Scientist: The target is a PIN family toxin from an Oribacterium toxin-antitoxin system: MKILLDTCIVIDFLQGREPFAEDAYQIFRLLAMEIFSAYITAKSTTDIYYLTRRCTHSDKEAKDKLNRLLGVLKVADTLSEDIFNALISEAKDFEDAVMMETALRIKADGIVTRNTKDYKNSSVKVYTPKEFIKYCEKSL

The starting binder is a nanobody: QLQLVESGGGLVQAGGSLRLSCTASGSTYTMGWFRQGPGKEREFVAVILIKSGSTYYVDSVKGRFTISRDNAKNTLYLQMNSLKSEDTAVYYCAADEGPKDFELYWGKGTRVTVSS

Modelled complex:
């Protein structure tokens, strides 16, 4: 099972953001046990770095945290193809459209995000963290 | 360091059963069974969350394998029923130590061979 994680899920895990952190911890525990395969996009890695750098005030710490994450997460390339397809898509948010086009191109089985409204037009299945955790329990 | 010791592997005929055990030397948050068949990558088999008791299984073992834990003995079990030749593998126990930790500790494995 191949899953694309939206940036917010990774940030919830890294920063321990309440009330979202417990669901993010659960997702990462399931990921570590290889119950599913997870991707972030190459574009998302720069966002994760930026936000982590702002929190830690340290380039070294931000890179160390990102390196640790890449031990369990795969990185999907963000291609110019994703950009061109996003520009002609019906999605209202361009960054989400790029995420959706990447998910489609890599044949992801789903996207996990807190902001399912931003992904209404996705042809790839979209889950909240709680919906995805429940799906894993019922399907596995 | 957390140590995991598996036992219970062996030779069994197709349709038979085996019970695997794994004893942990310290506290764990998540424990699971993985397997590596001949010439294949290691794959997830079953996982248990210690606190909630929630269990997860790969599709190919659902209804045949049952993961369980004895908290008093700090021991993880895998009951394997209706075994198939495809279940032939080295079975590994894996666990984490912390609530925010996703790095795993691994046992040395126990061999299961299913003959036709």
């Amino acid at each position: 099972m191949k899953i694309l994680l939206d940036t917010c899920i990774v940030i919830d895990f890294l920063q321990g953001r309440e009330p979202f952190a417990e669901d993010a911890y659960q997702i990462f525990r399931l990921l570590a046990m290889e119950i599913f395969s997870a991707y972030i996009t190459a574009k998302s890695t720069t966002d994760i770095y930026y936000l982590t750098r702002r929190c830690t005030h340290s380039d070294k710490e931000a890179k160390d945290k990102l390196n640790r994450l890449l031990g369990v997460l795969k990185v999907a390339d963000t291609l110019s193809e994703d950009i061109f397809n996003a520009l002609i898509s019906e999605a209202k948010d361009f960054e989400d459209a790029v995420m959706m086009e990447t998910a489609l191109r890599i044949k992801a089985d789903g996207i996990v995000t807190r902001n399912t409204k931003d992904y209404k037009n996705s042809s790839v299945k979209v889950y909240t963290p709680k919906e995805f955790i429940k799906y894993c329990e019922k399907s596995l | 360091q957390l140590q995991l010791v598996e036992s219970g592997g062996g030779l069994v005929q197709a349709g038979g059963s085996l019970r695997l055990s794994c004893t942990a030397s310290g506290s764990t948050y998540t424990m699971g069974w993985f397997r590596q068949g001949p010439g294949k990558e290691r794959e997830f088999v079953a996982v248990i969350l210690i606190k909630s008791g929630s269990t997860y299984y790969v599709d190919s073992v659902k209804g045949r394998f049952t993961i369980s834990r004895d908290n008093a003995k700090n021991t993880l079990y895998l009951q394997m029923n209706s075994l198939k030749s495809e279940d032939t593998a080295v079975y590994y126990c894996a666990a984490d130590e912390g609530p925010k930790d996703f790095e795993l500790y691994w046992g040395k494995g126990t061999r299961v061979t299913v003959s036709s």

Where does it sit?

Colleague: On a mostly helical surface. Binder Phe34, Phe44 and Val47 cover target Met33, Glu34 and Ile35, while the CDR3 loop reaches a hydrophobic patch around target Phe28, plus Arg29 and Arg68. Numbering is sequential along each chain, with no antibody scheme. All structures and outcomes here are computed predictions, untested by experiment.

Scientist: In the first round, which way, if any, does tyrosine 29 to aspartate move binding?

Colleague: Downward, by prediction. Binder Tyr29 has no steady target contact. Aspartate forms a salt bridge with target Arg29, and binder Pro99 gains target Tyr25, but binder Val47 loses target Ile35. The gains apparently fall short, so the starting design remains the parent, the best so far.

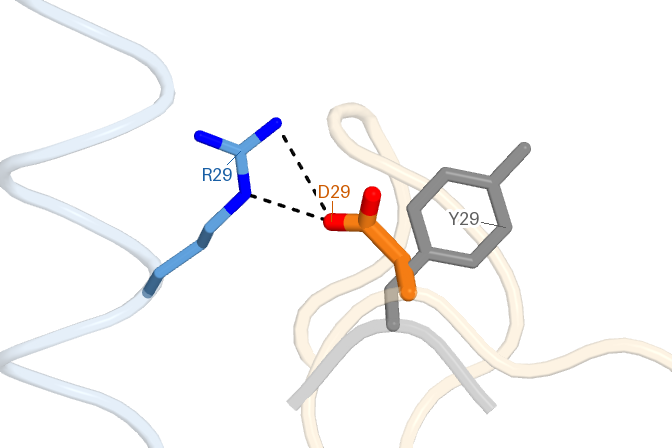
Tyrosine 29 to aspartate beside target Arg29, with the old side chain gray, the new one orange and the target blue. These views use one predicted model apiece and draw its polar contacts as dashes; the discussion ignores those that don't recur across predictions.

Scientist: Good or bad for binding: threonine 30 to valine?

Colleague: Good, as modelled. Threonine rests against target Met33; valine touches both Met33 and Arg29. Replacing a hydroxyl with a methyl probably suits the methionine and the arginine's hydrocarbon stem. Although binder Tyr56 loses its hydrogen bond to target Glu137, and binder Lys62 lets go of target Leu140, this becomes the parent.

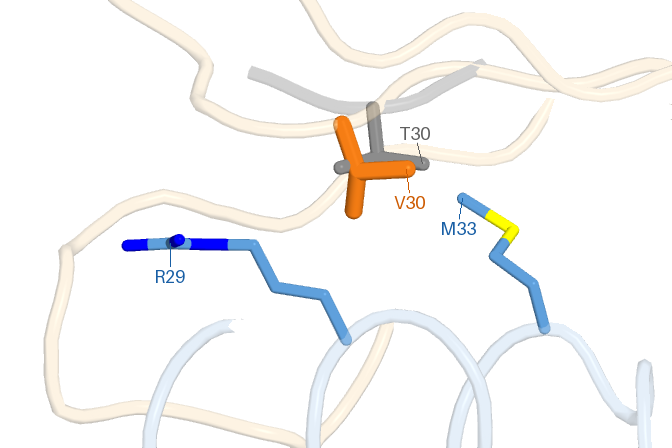
Threonine 30 to valine, with target Arg29 and Met33.

Scientist: Compare tyrosine 56 to valine with the parent: which binds more tightly?

Colleague: The parent, by a wide predicted margin. Tyrosine lies against target Leu30, Ile35, Cys136 and Glu137. Valine keeps the latter three and adds Leu140 but loses Leu30, suggesting that this surface needs the ring's reach and breadth.

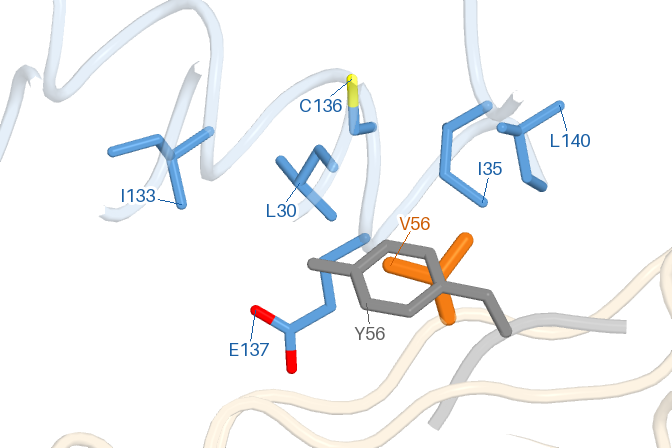
Tyrosine 56 to valine, with target Leu30, Ile35, Cys136, Glu137 and Leu140.

Scientist: Would aspartate 101 to asparagine make binding weaker or stronger?

Colleague: Probably neither; the predictions are roughly equal. A salt bridge with target Arg68 becomes a hydrogen bond, so a neutral polar partner seems sufficient. The parent keeps aspartate.

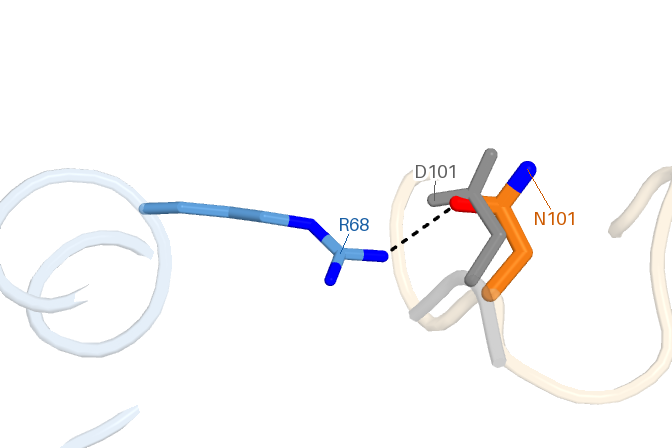
Aspartate 101 to asparagine, with target Arg68.

Scientist: In what direction, if any, does phenylalanine 102 to isoleucine move binding?

Colleague: Upward in the prediction, and the mutation is kept. Phenylalanine contacts target Phe13, Phe28, Arg68, Leu69 and Val72. Isoleucine holds all but Leu69, while binder Asp101 loses its bridge to target Arg68. The smaller, branched side chain may fit this patch more comfortably, though the contacts alone don't explain the gain.

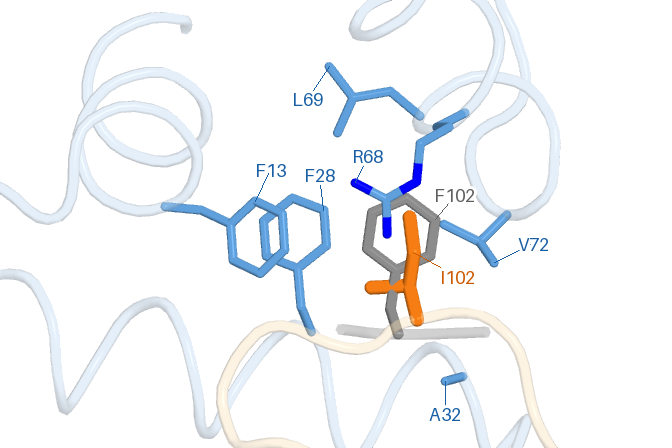
Phenylalanine 102 to isoleucine, with target Phe13, Phe28, Arg68, Leu69 and Val72.

Scientist: Is leucine 49 to aspartate good or bad?

Colleague: Very bad for predicted binding. In this parent, leucine touches target Leu30. Aspartate pairs with target Arg29 instead, and a bridge that binder Asp96 now makes to that arginine disappears. Binder Tyr56 also loses target Leu140, though binder Ser54 and Lys62 gain contacts nearby. The mutation seems to sacrifice hydrophobic packing just to change the arginine's partner.

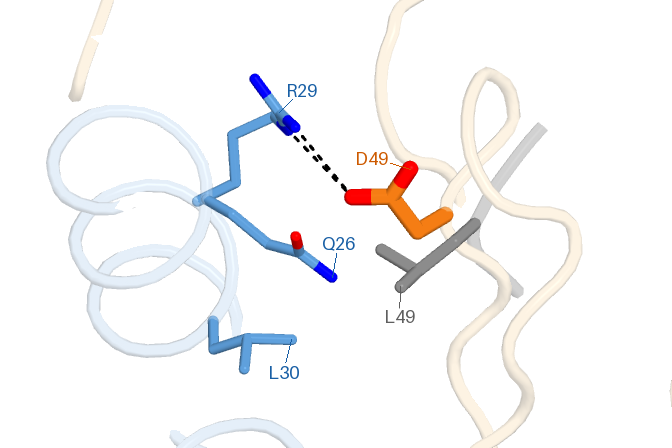
Leucine 49 to aspartate, with target Gln26, Arg29 and Leu30.

Scientist: Which binds more tightly, lysine 100 to leucine or the parent?

Colleague: The parent is predicted to, by far. Lysine lies against target Tyr25, and leucine adds Phe13. However, two salt bridges go: binder Asp96 to target Arg29, and binder Glu103 to target Arg68. Binder Leu49 also shifts from target Leu30 to Gln26. The extra hydrophobic contact may come at the price of unseating the loop.

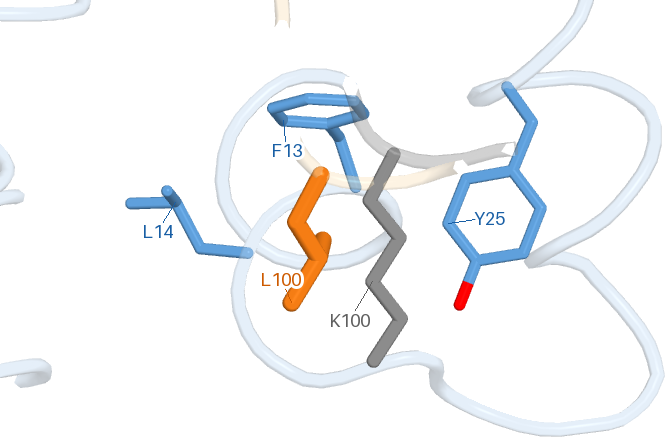
Lysine 100 to leucine, with target Phe13, Leu14 and Tyr25.

Scientist: On the current parent, is tyrosine 29 to aspartate weaker or stronger?

Colleague: Much weaker, as computed. Binder Tyr29 now leans on target Arg29. Aspartate keeps that contact and adds a salt bridge, and binder Pro99 gains target Tyr25, but binder Asp96 loses its bridge. The two acids may compete for one arginine.

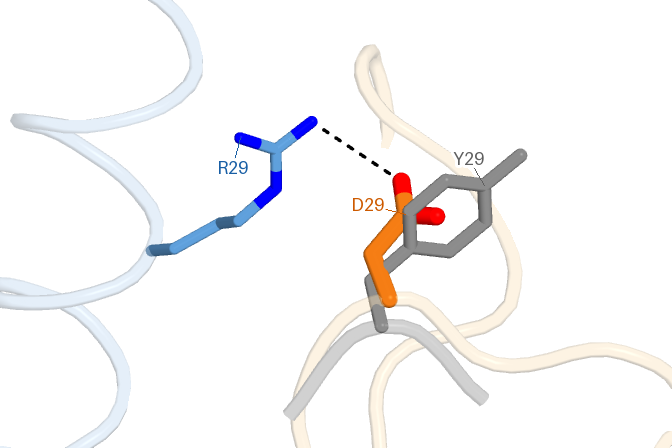
Tyrosine 29 to aspartate, with target Arg29.

Scientist: Which way, if any, does tyrosine 29 to arginine take binding?

Colleague: Sharply downward, by prediction. Tyrosine's partner is target Arg29, so charge repulsion is plausible, but the variant can't be placed reliably on the target, leaving no contacts to interpret.

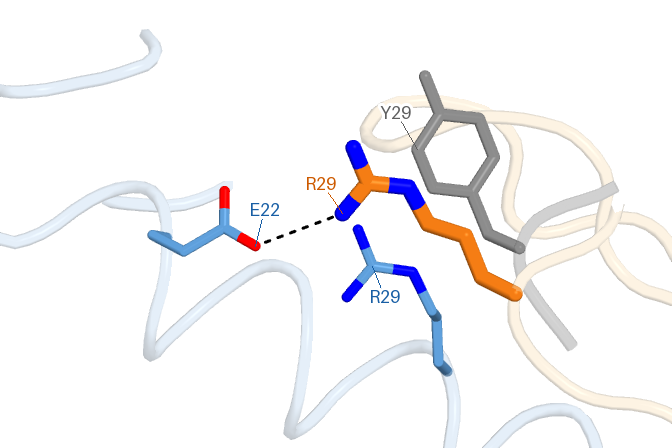
Tyrosine 29 to arginine, with target Glu22 and Arg29.

Scientist: Good or bad: tyrosine 29 to glutamate?

Colleague: Bad, as modelled. The ring's packing against target Arg29 gives way to a salt bridge, while binder Asp96 loses its own bridge and binder Leu49 loses target Leu30. A longer acid apparently doesn't escape the competition.

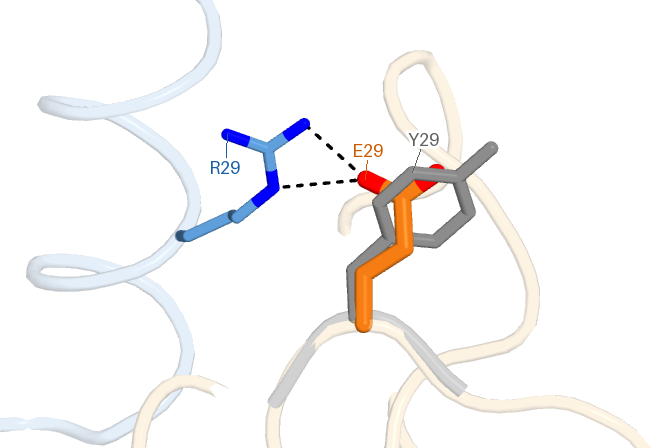
Tyrosine 29 to glutamate, with target Arg29.

Scientist: Compare threonine 28 to serine with the parent: which holds the target more tightly?

Colleague: The serine variant is predicted to, and it becomes the parent. Neither residue touches the target steadily, so the contacts offer no explanation. Removing a methyl might help the CDR1 loop settle.

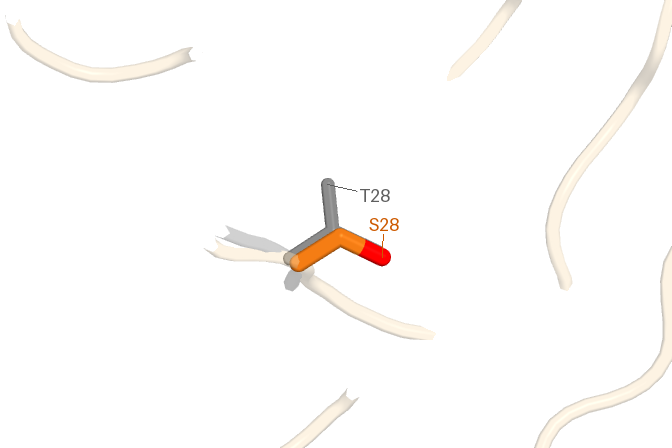
Threonine 28 to serine, with no target residue near enough to draw.

Scientist: Would leucine 104 to valine weaken binding or strengthen it?

Colleague: Weaken it, most likely, going by the prediction. Both touch target Ala32 and Met33. With valine, though, target Arg29 loses its bridge to binder Asp96 and its hydrogen bond to the binder's Pro99 backbone, and binder Ile102 loses target Arg68. Leucine's extra length may keep CDR3 positioned.

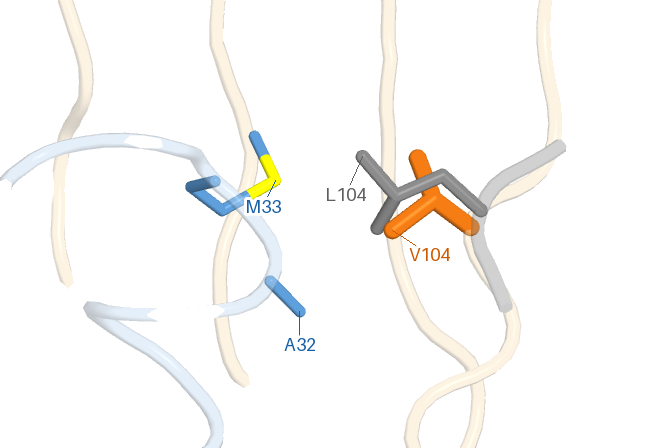
Leucine 104 to valine, with target Ala32 and Met33.

Scientist: In what direction, if any, does aspartate 96 to lysine move binding?

Colleague: Far downward, as computed. Aspartate bridges to target Arg29, and lysine would put a positive charge in its place. That is a likely cause, but the variant has no dependable bound arrangement to confirm it.

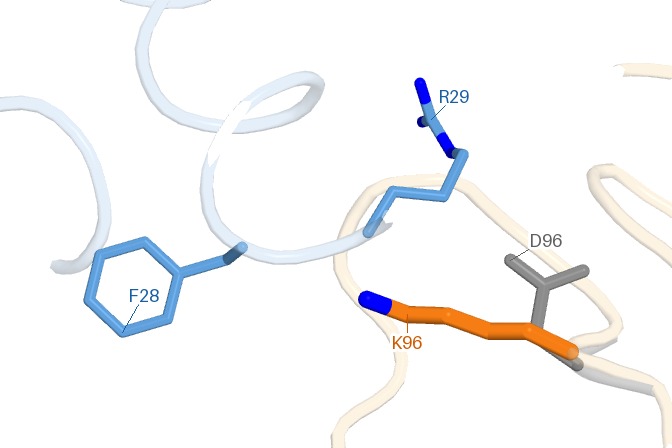
Aspartate 96 to lysine, laid onto the parent's pose, with target Phe28 and Arg29.

Scientist: With Ser28 in the binder, is tyrosine 29 to arginine good or bad?

Colleague: Very bad in this round's prediction too. Like tyrosine, the new arginine touches target Arg29, but it brings like charges together. It gains a bridge to target Glu22, while binder Ile102 and Glu103 lose target Arg68. Since acids also fare poorly, this position seems to prefer a neutral ring to either charge.

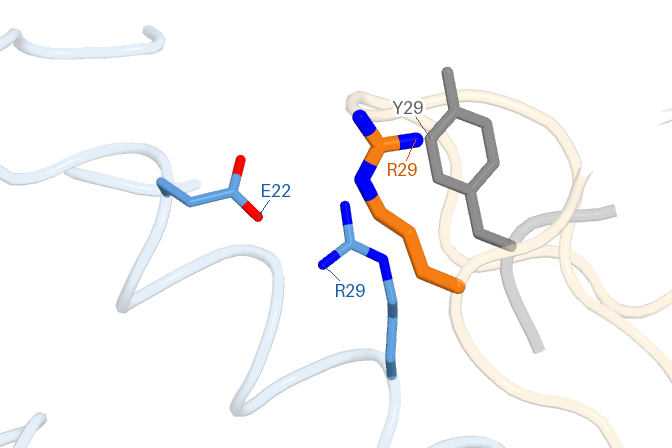
Tyrosine 29 to arginine, with target Glu22 and Arg29.

Scientist: Which binds more tightly, alanine 94 to valine or the parent?

Colleague: Neither; they look equivalent as modelled. Alanine only grazes target Met33, and valine makes fuller contact without evident benefit. Alanine stays.

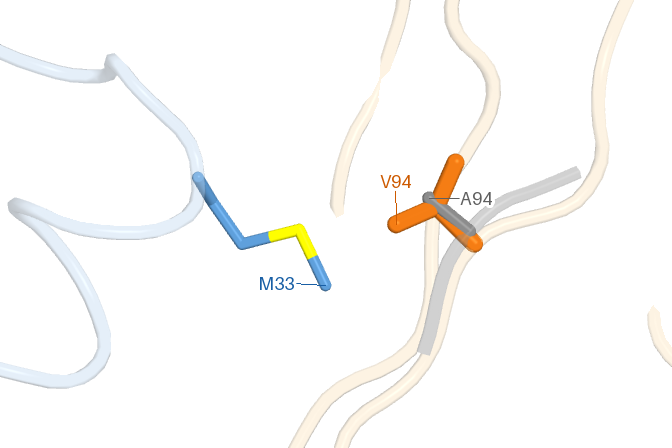
Alanine 94 to valine, with target Met33.

Scientist: Which design comes out best overall?

Colleague: The one carrying threonine 28 to serine, threonine 30 to valine and phenylalanine 102 to isoleucine. It is predicted to bind far better than the start, with a confidently modelled interface: QLQLVESGGGLVQAGGSLRLSCTASGSSYVMGWFRQGPGKEREFVAVILIKSGSTYYVDSVKGRFTISRDNAKNTLYLQMNSLKSEDTAVYYCAADEGPKDIELYWGKGTRVTVSS

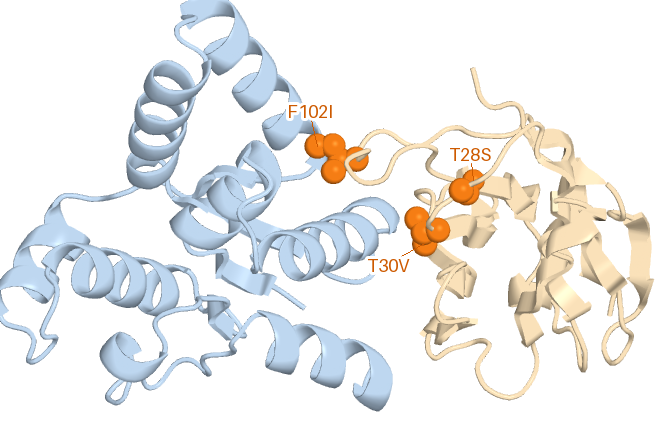
The final complex, with the target pale blue, the binder pale orange and side chains that differ from the start as orange spheres.

Scientist: So what does this target want from a binder?

Colleague: The predictions favor well-fitted hydrophobic side chains. Binder Val30, Phe34, Phe44, Val47 and Leu104 cover the target's Met33 and Ile35 region, binder Leu49 and Tyr56 meet target Leu30, and binder Ile102 occupies the patch around target Phe13, Phe28 and Val72. Size preferences are local: isoleucine beats phenylalanine at 102, but shrinking 56 or 104 to valine costs predicted binding. Serine is favored over threonine at 28, for unclear reasons.

They also favor keeping both target arginines partnered: Arg29 with binder Asp96, Tyr29 and the Pro99 backbone, and Arg68 with binder Glu103. The charge at binder 101 looks dispensable, and 94 accepts alanine or valine. They disfavor either charge at binder 29, aspartate at 49, lysine at 96 and leucine in place of Lys100. Here, a new salt bridge that displaces an existing one consistently comes with weaker predicted binding.